# Side-chain requirements for a minibinder against a SUF system NifU family protein

The target is a SUF system NifU family Fe-S cluster assembly protein from the DPANN group of archaea.

Target sequence: MMYQEHILDLYKHPHNTGRLKGATHSHRGHNPLCGDDISIELIVDGEKRVKDVKFHGNGCALCIASASLITDAVKGKHIDTVLRLKKDDVLGMMKIPVSHVRLKCVLLPLEAVQKTIINSRGISSTE

The starting design is a helical minibinder of 73 residues.

Starting sequence: HFFKEKMEKLAKQLAIVAKRVTPKDMRSAKRLLNRGLALADKVEKGEASDEEFEAWDMSHSLFQAIVRKYLNQ

Modelled complex:
Amino acid sequence: MMYQEHILDLYKHPHNTGRLKGATHSHRGHNPLCGDDISIELIVDGEKRVKDVKFHGNGCALCIASASLITDAVKGKHIDTVLRLKKDDVLGMMKIPVSHVRLKCVLLPLEAVQKTIINSRGISSTE
Amino acid sequence: HFFKEKMEKLAKQLAIVAKRVTPKDMRSAKRLLNRGLALADKVEKGEASDEEFEAWDMSHSLFQAIVRKYLNQ
């Protein structure tokens, strides 16, 4: 497979798009340098697992593909597992080389998902 | 035509804010639009090299950044 075919497919047919009725957690990720603007919505259940997830908004192909992959990966997971995801985990999911100037596009969805959890719990960097 | 439509949607948004866009940003936006349109067909057909796909996506992203700069004013 051409390595870009995977990214193109996720860009044209993104996973988990839309609005999530009854979302318990949400966050808008925005990158003014490339104009990416996505919102992520979660339902986190009483056992602190991501029961469902959706995203919506506008972004470049790398951002939209990353959002699809990240939302697939966090579904069903405990929020602590989600908070432990790192840059290298996302890059591994992309399965293509990502240039340094594109890292912010690729990482925006992970950061947005993690912030849905951090912000809703009242946990901040000062805690 | 998915990739062309992405560029055309931004072009319509640029037209809404055109009177507010500086001459420098308008020149940049037009170059990025033309570059994205020139690549869109090749990307759509799966005939683009990795470099051509990157050029399309960067052109789209930078065009989007200019347009959104003025939509948010």
């Amino acid at each position: 497979m051409m390595y870009q075919e995977h990214i193109l497919d996720l860009y044209k047919h993104p996973h988990n798009t839309g609005r999530l009725k009854g979302a318990t957690h949400s966050h808008r990720g925005h990158n003014p340098l490339c104009g990416d603007d996505i919102s992520i919505e979660l339902i986190v259940d009483g056992e602190k697992r991501v029961k469902d997830v959706k995203f919506h908004g506008n972004g470049c192909a790398l951002c939209i593909a990353s959002a699809s992959l990240i939302t697939d990966a966090v579904k069903g997971k405990h929020i602590d597992t989600v908070l432990r995801l790192k840059k290298d985990d996302v890059l591994g999911m992309m399965k293509i080389p990502v240039s340094h100037v594109r890292l912010k596009c690729v990482l925006l969805p992970l950061e947005a998902v993690q912030k849905t959890i951090i912000n809703s719990r009242g946990i901040s960097s000062t805690e | 035509h998915f990739f062309k439509e992405k560029m055309e949607k931004l072009a319509k948004q640029l037209a809404i804010v055109a009177k507010r866009v500086t001459p420098k940003d308008m020149r940049s936006a037009k170059r990025l639009l033309n570059r994205g349109l020139a690549l869109a067909d090749k990307v759509e057909k799966g005939e683009a090299s990795d470099e051509e796909f990157e050029a399309w996506d960067m052109s789209h992203s930078l065009f989007q950044a200019i347009v959104r700069k003025y939509l948010n004013q």

The site spans the target's N-terminal region, including Y3, L8, Y11 and K12, two cysteine-bearing loops around C34 and C60, and the helical residues A61 and R102. The binder faces it mainly with its first and third helices. All structures and outcomes here are computed, and none is measured. Each mutant is built from and compared with the best design so far, called the baseline.

## 1. F53→W/D57→T/A65→L

The model says that F53→W/D57→T/A65→L weakens the interface. All three edits lie in the binder's third helix. W53 keeps the target's L8 and reaches Y3 but leaves Q4 and A61, while L65 moves from the target's C34 to G35. T57 loses the aspartate's salt bridge to the target's R102 and hydrogen bond to the A61 backbone. That loss is a plausible cause, though no edit is isolated.

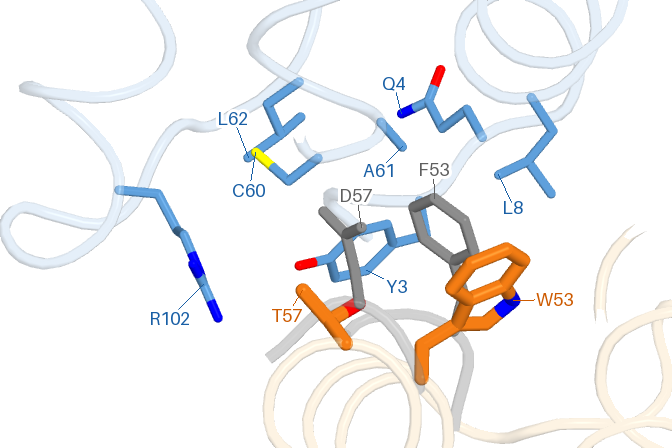
F53→W and D57→T are shown with old side chains in gray, new ones in orange, and target residues including Y3, L8, A61 and R102 in blue. The close-ups each come from a single predicted structure, whose polar contacts are dashed; the description keeps to bonds found in a majority of the models.

## 2. K9→R/E54→K/D57→E

With K9→R/E54→K/D57→E, predicted binding gets worse. E57 preserves the bonds to the target's A61 and R102, but K54 gives up a salt bridge to R102 and rests on Y3. R9, in the first helix, makes no lasting contact. The pose shifts, taking the binder's K6 and W56 off the target's Y11. Charge reversal near an arginine may contribute, as may the longer acid at 57.

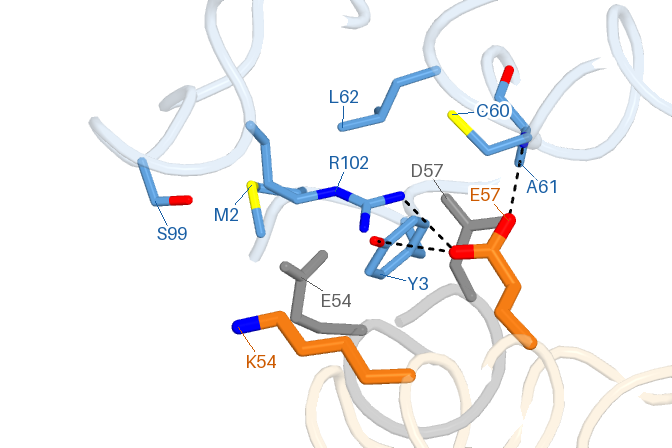
D57→E and E54→K appear with the target's Y3, C60, A61 and R102.

## 3. F2→L

The affinity of the F2→L mutant is estimated to be lower than the baseline's. F2, in the binder's first helix, lies against the target's Y11 and K12, whereas leucine reaches only K12. Hydrophobicity alone seems insufficient, probably because a broad ring is needed to cover the tyrosine.

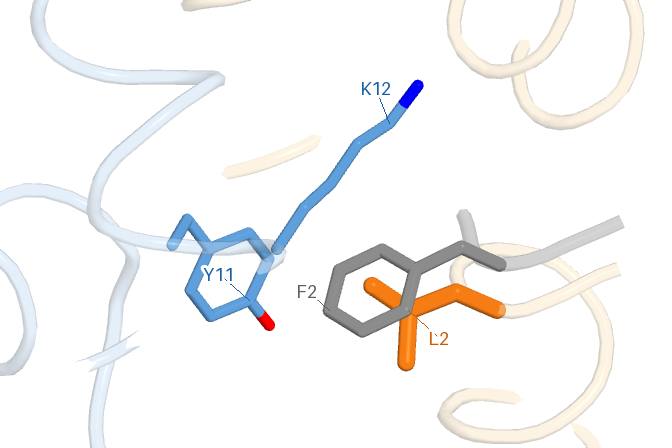
F2→L is shown beside the target's Y11 and K12.

## 4. F3→L/E54→D/D57→E

In predicted binding, F3→L/E54→D/D57→E falls far short of the baseline. The edits remove a ring that rests on the target's L8, Y11 and K12 and change the reach of both acids paired with R102. The model finds no reliable placement for the mutant, so the responsible edit cannot be identified.

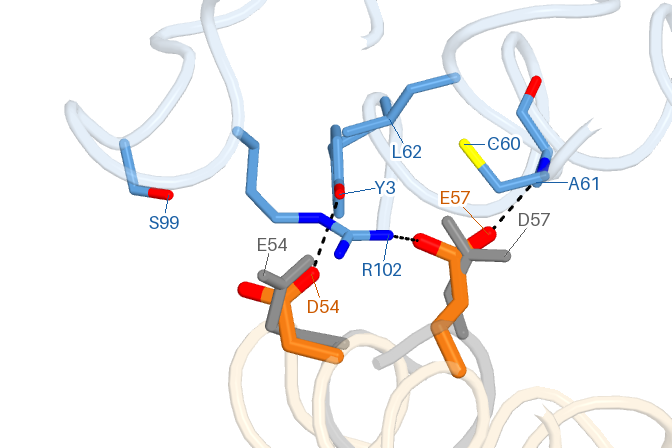
D57→E and E54→D are drawn with the target's Y3, C60, A61 and R102.

## 5. F53→V

The model indicates that F53→V strengthens the interface. The binder's phenylalanine touches the target's Q4, L8 and A61, while valine touches only Y3. A smaller side chain may let the third helix settle more comfortably, although the contacts alone do not explain the gain. This mutant becomes the baseline.

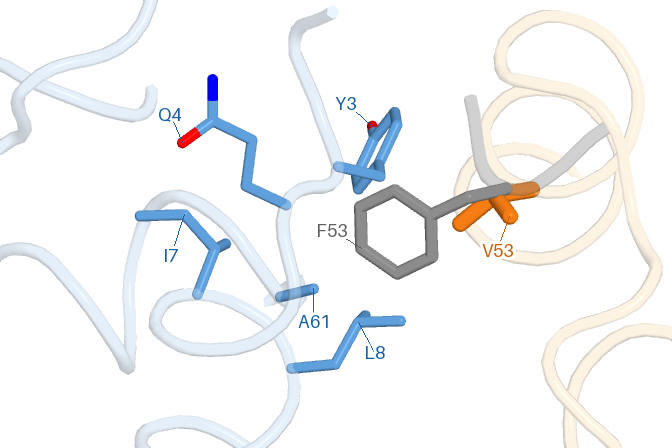
F53→V appears among the target's Y3, Q4, L8 and A61.

## 6. D57→T

When it comes to D57→T, predicted binding gets much worse. The binder's aspartate sits against the target's C60 and A61, bonding to both the A61 backbone and R102. Threonine is uncharged and branches close to the backbone, so it probably cannot serve both partners. No dependable pose emerges.

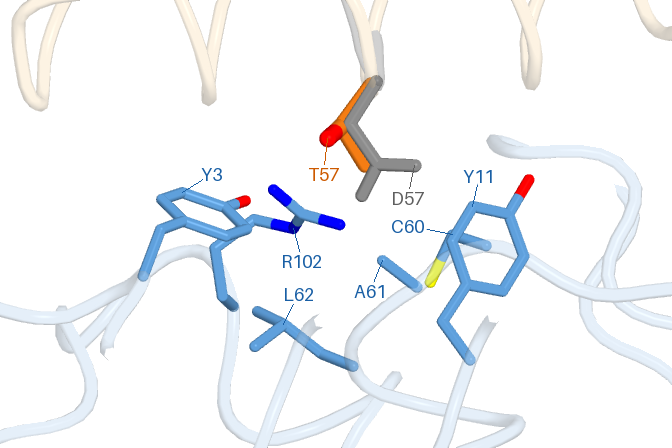
D57→T is laid onto the earlier design's pose, near the target's C60, A61 and R102.

## 7. Q64→A

The estimated affinity of Q64→A is higher than that of the baseline. In the binder's third helix, Q64 hydrogen-bonds to the target's G35 backbone and touches N58; alanine does neither. The binder's D57 now meets the target's Y3, and its R68 moves to N58, leaving a salt bridge with D37 and an unfavorable proximity to R28. Removing the glutamine may allow a better overall fit. Q64→A is carried forward alongside V53.

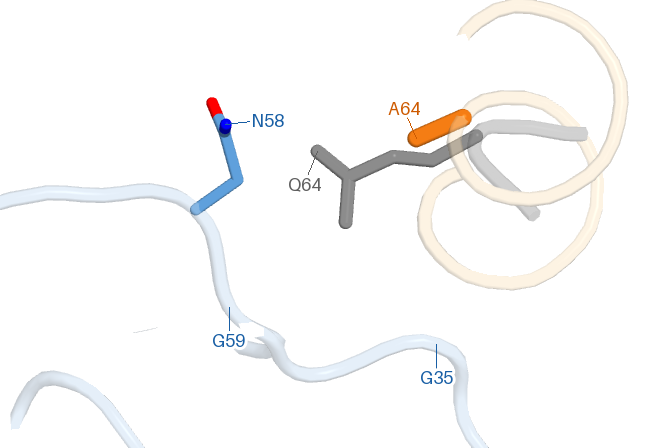
Q64→A is shown with the target's G35, N58 and G59.

## 8. K6→R/E54→D/D57→T

The computed binding of K6→R/E54→D/D57→T lags far behind the baseline. R6 hydrogen-bonds to the target's Y11, and D54 does so to Y3 while retaining R102. T57, however, keeps only a contact with the target's C60, and the pose shifts. The new hydrogen bonds apparently cannot make up for those lost with D57.

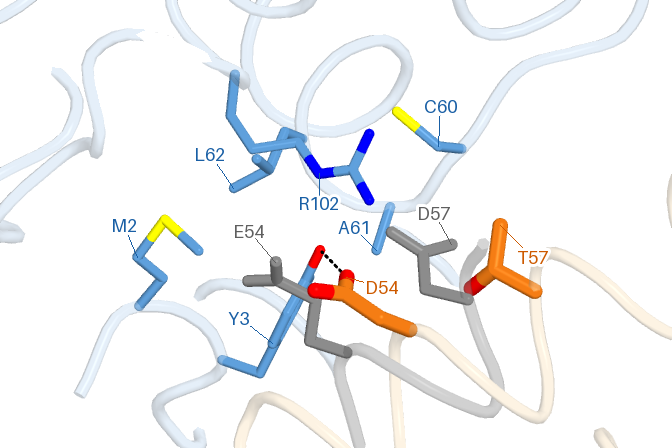
D57→T and E54→D appear with the target's Y3, C60, A61 and R102.

## 9. D57→W

According to the model, D57→W weakens the interface. Tryptophan hydrogen-bonds to the target's C34 backbone and lies against G59 and C60, but gives up Y3, A61 and R102. The pose shifts, and the binder's M58 also leaves R102. Bulk seems a poor substitute for a well-placed carboxylate.

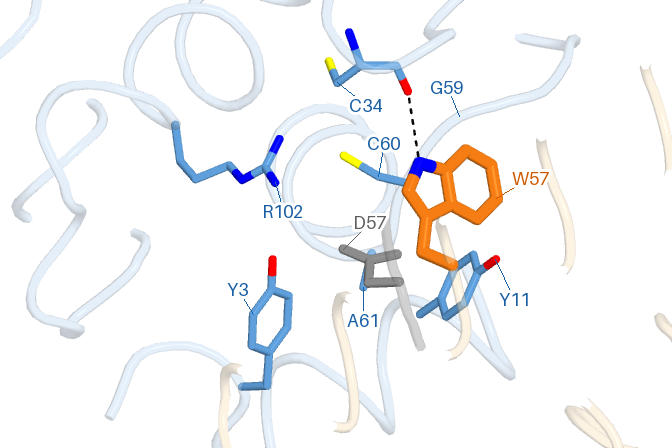
D57→W is drawn among the target's C34, G59, C60, A61 and R102.

## 10. D57→T

For D57→T, now made on the baseline carrying A64, predicted binding again gets worse, though less severely. This time a pose is obtained, in which threonine merely grazes the target's C60. The bonds to its Y3, A61 and R102 are gone, supporting the inference that this polar cluster needs an acid.

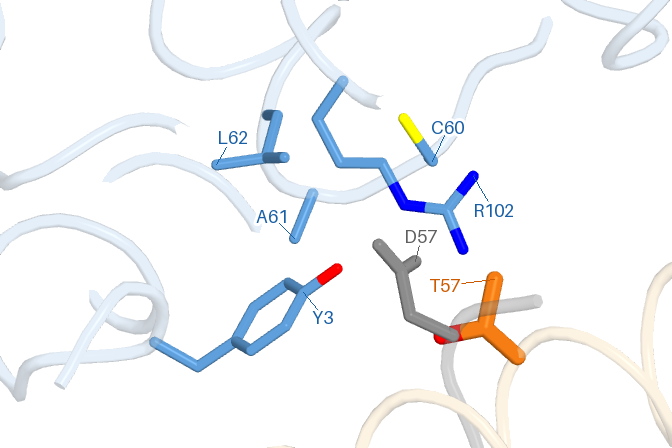
D57→T is shown near the target's Y3, C60, A61 and R102.

## 11. E54→D/D57→T/F63→L

The affinity of E54→D/D57→T/F63→L is estimated to fall below the baseline's. D54 engages the target's Y3 and R102, while T57 touches only C60. Binder position 63, also in the third helix, has no persistent target contact with either side chain. Since D57→T alone is unfavorable, it could account for the decline.

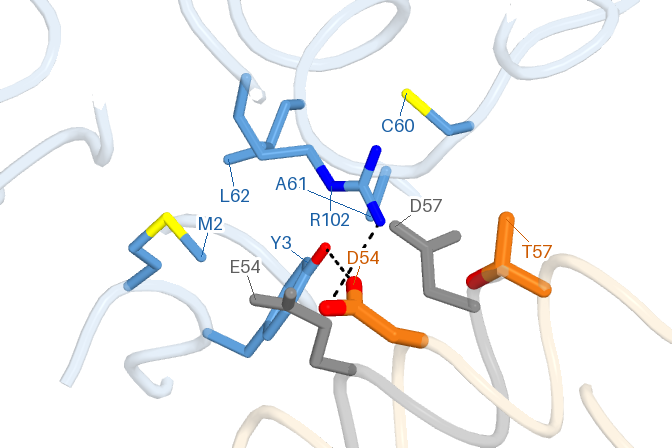
D57→T and E54→D are drawn beside the target's Y3, C60, A61 and R102.

## 12. K6→R

The predicted binding of K6→R parallels that of the baseline. Arginine keeps the lysine's contact with the target's Y11 and adds a hydrogen bond. Elsewhere, the binder's S61 gains the target's C60, while its E44, in the second helix, loses a salt bridge to K12. Either long, basic side chain appears acceptable, and the baseline keeps K6.

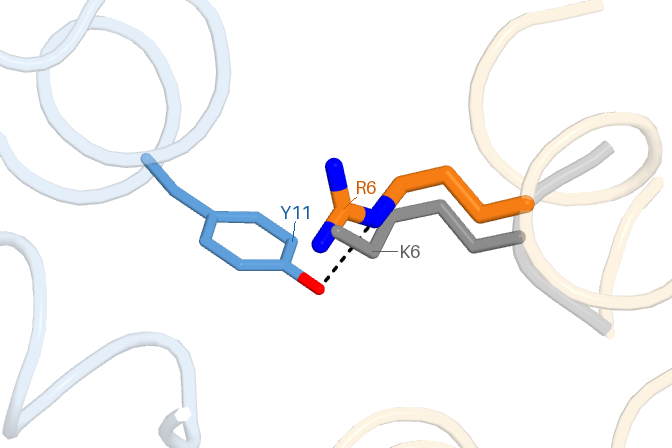
K6→R appears next to the target's Y11.

## 13. F2→Q

The model says that F2→Q greatly weakens the interface. A flexible amide replaces the binder's ring on the target's Y11 and K12, and the mutant cannot be placed with confidence. As with leucine, the loss of a flat, nonpolar face is a likely reason.

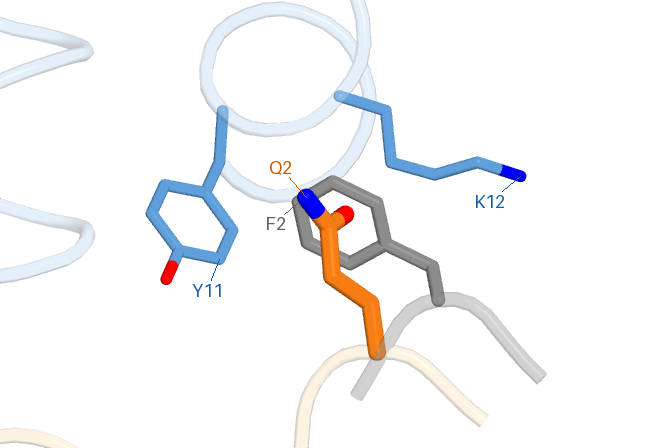
F2→Q is shown with the target's Y11 and K12.

## 14. F2→H

With F2→H, expected binding gets far worse. Histidine is aromatic, but smaller and more polar than phenylalanine, and the predicted pose is again unreliable. Taken together, the edits at binder position 2 suggest that the target's Y11 and K12 favor a ring that is both large and hydrophobic.

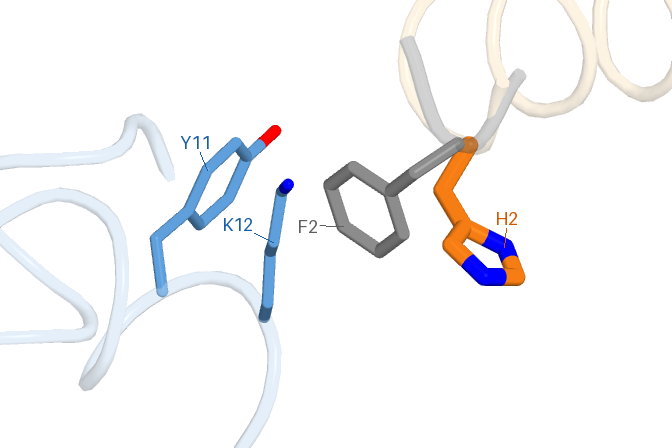
F2→H is laid onto the earlier design's pose, beside the target's Y11 and K12.

## 15. M58→E

The estimated affinity of M58→E is much lower than the baseline's. The binder's methionine rests against the target's R102. Glutamate might seem a natural partner for arginine, yet it forms no stable contact, and the neighboring D57 loses its hydrogen bonds to the target's Y3 and A61. Another acid beside E54 and D57 may crowd negative charge while removing useful nonpolar packing.

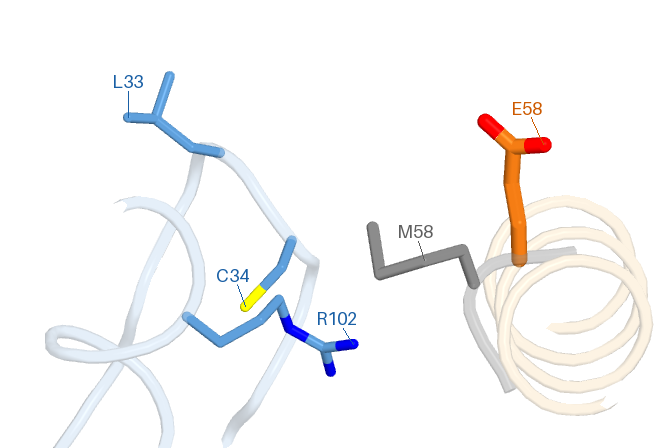
M58→E is drawn with the target's L33, C34 and R102.

## 16. V53→L/E54→D/F63→L

In predicted binding, V53→L/E54→D/F63→L outperforms the baseline. Like valine, L53 leans on the target's Y3. The shorter D54 adds a hydrogen bond to Y3 and keeps the R102 salt bridge, while L63 remains off the interface. The binder's S61 gains hydrogen bonds to the target's C34 and C60 backbones, although its E44 loses K12. The third helix may be better seated, but no single edit can take the credit. All three enter the baseline.

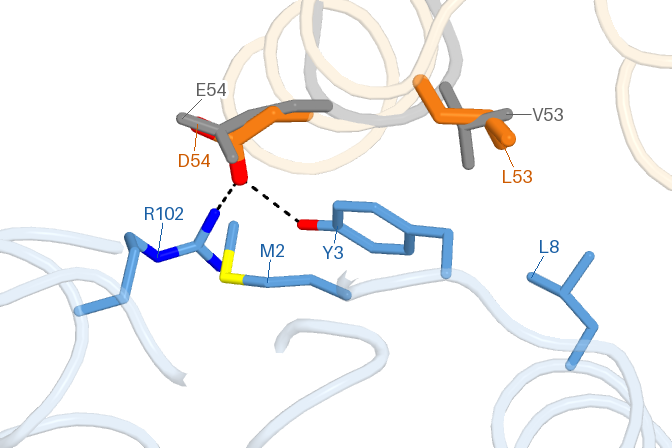
E54→D and V53→L appear with the target's M2, Y3, L8 and R102.

## 17. S61→G

The model indicates that S61→G weakens the interface. The binder's serine links the target's two cysteine loops through hydrogen bonds to the C34 and C60 backbones. Glycine only brushes C34 and G35. The missing hydroxyl is a likely cause, and glycine may also loosen the helix.

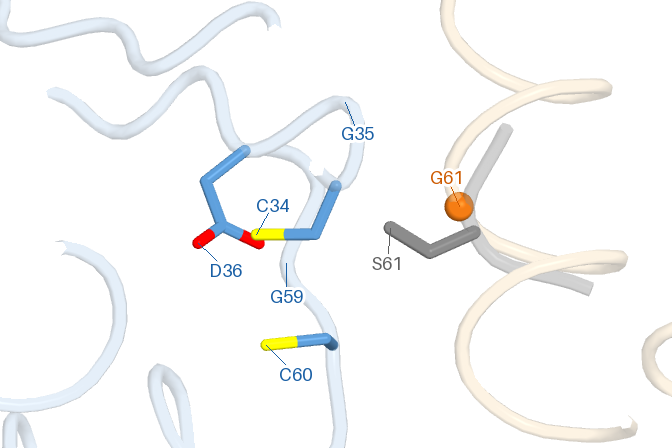
S61→G is shown near the target's C34, G35 and C60.

## 18. D50→A

When it comes to D50→A, predicted binding gets much worse. In this baseline, D50, early in the binder's third helix, hydrogen-bonds to the backbone of the target's M1, M2 and Y3. Alanine cannot do so and scarcely reaches Q4. The binder's D54 and D57 also lose their hydrogen bonds to Y3, suggesting that D50 holds the target's N-terminus in position for them.

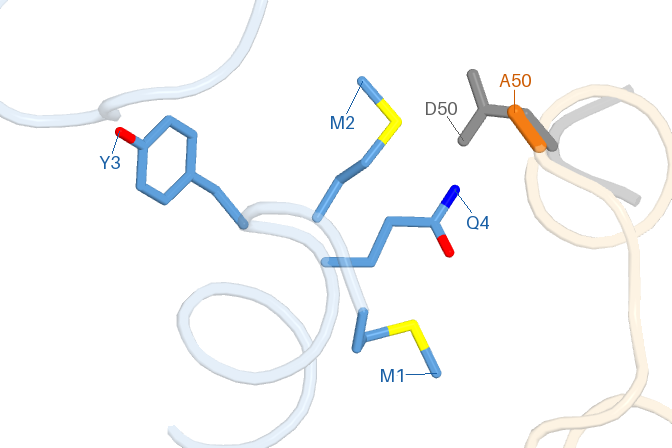
D50→A is drawn beside the target's M1, M2, Y3 and Q4.

## 19. D50→K

The affinity of D50→K is estimated to be far below the baseline's. Lysine cannot accept hydrogen bonds from backbone amides and only skims the target's Q4 and P97. The binder's L53 and D54 both leave the target's Y3. Because alanine is also strongly disfavored, losing the carboxylate is a simpler explanation than adding a positive charge.

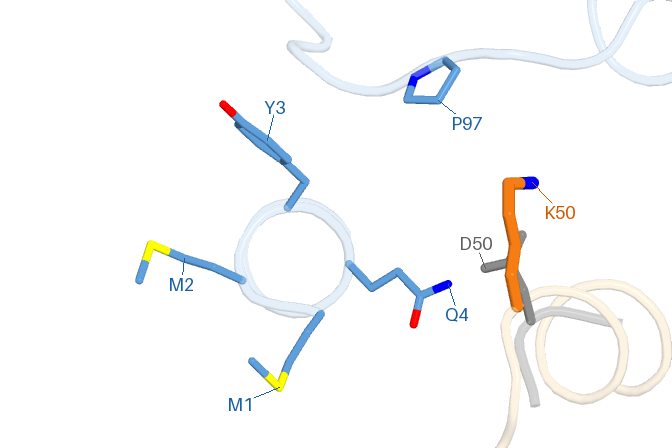
D50→K appears with the target's M1, M2, Y3, Q4 and P97.

## The resulting design and what the target favors

The best design is mutant 16, which differs from the start by F53→L/E54→D/F63→L/Q64→A. Its predicted binding is far better than the starting design's, and its interface is modelled with confidence.

Final sequence: HFFKEKMEKLAKQLAIVAKRVTPKDMRSAKRLLNRGLALADKVEKGEASDEELDAWDMSHSLLAAIVRKYLNQ

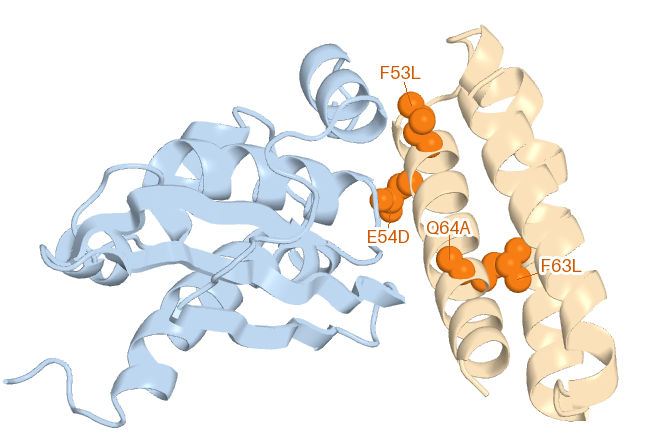
The final complex has the target in pale blue, the binder in pale orange, and side chains that differ from the start as orange spheres.

The predictions favor three aspartates along the binder's third helix. D50 holds the backbone of the target's N-terminus, D54 links its Y3 and R102, and D57 joins its Y3, A61 and R102. The evidence is direct for D50 and D57, whereas D54 is tested only in combination. Around these acids, the model favors a modest aliphatic side chain at binder position 53, methionine at 58 against the target's C34 and R102, serine at 61 between the cysteine loops, and alanine over glutamine at 64.

On the first helix, the predictions favor phenylalanine at position 2 against the target's Y11 and K12. The binder's F3 and W56 also cover Y11, though neither is tested alone, and position 6 accepts lysine or arginine.

The changes predicted to be costly are leucine or a polar residue at binder position 2, loss of the carboxylate at 50 or 57, an added acid at 58, and glycine at 61.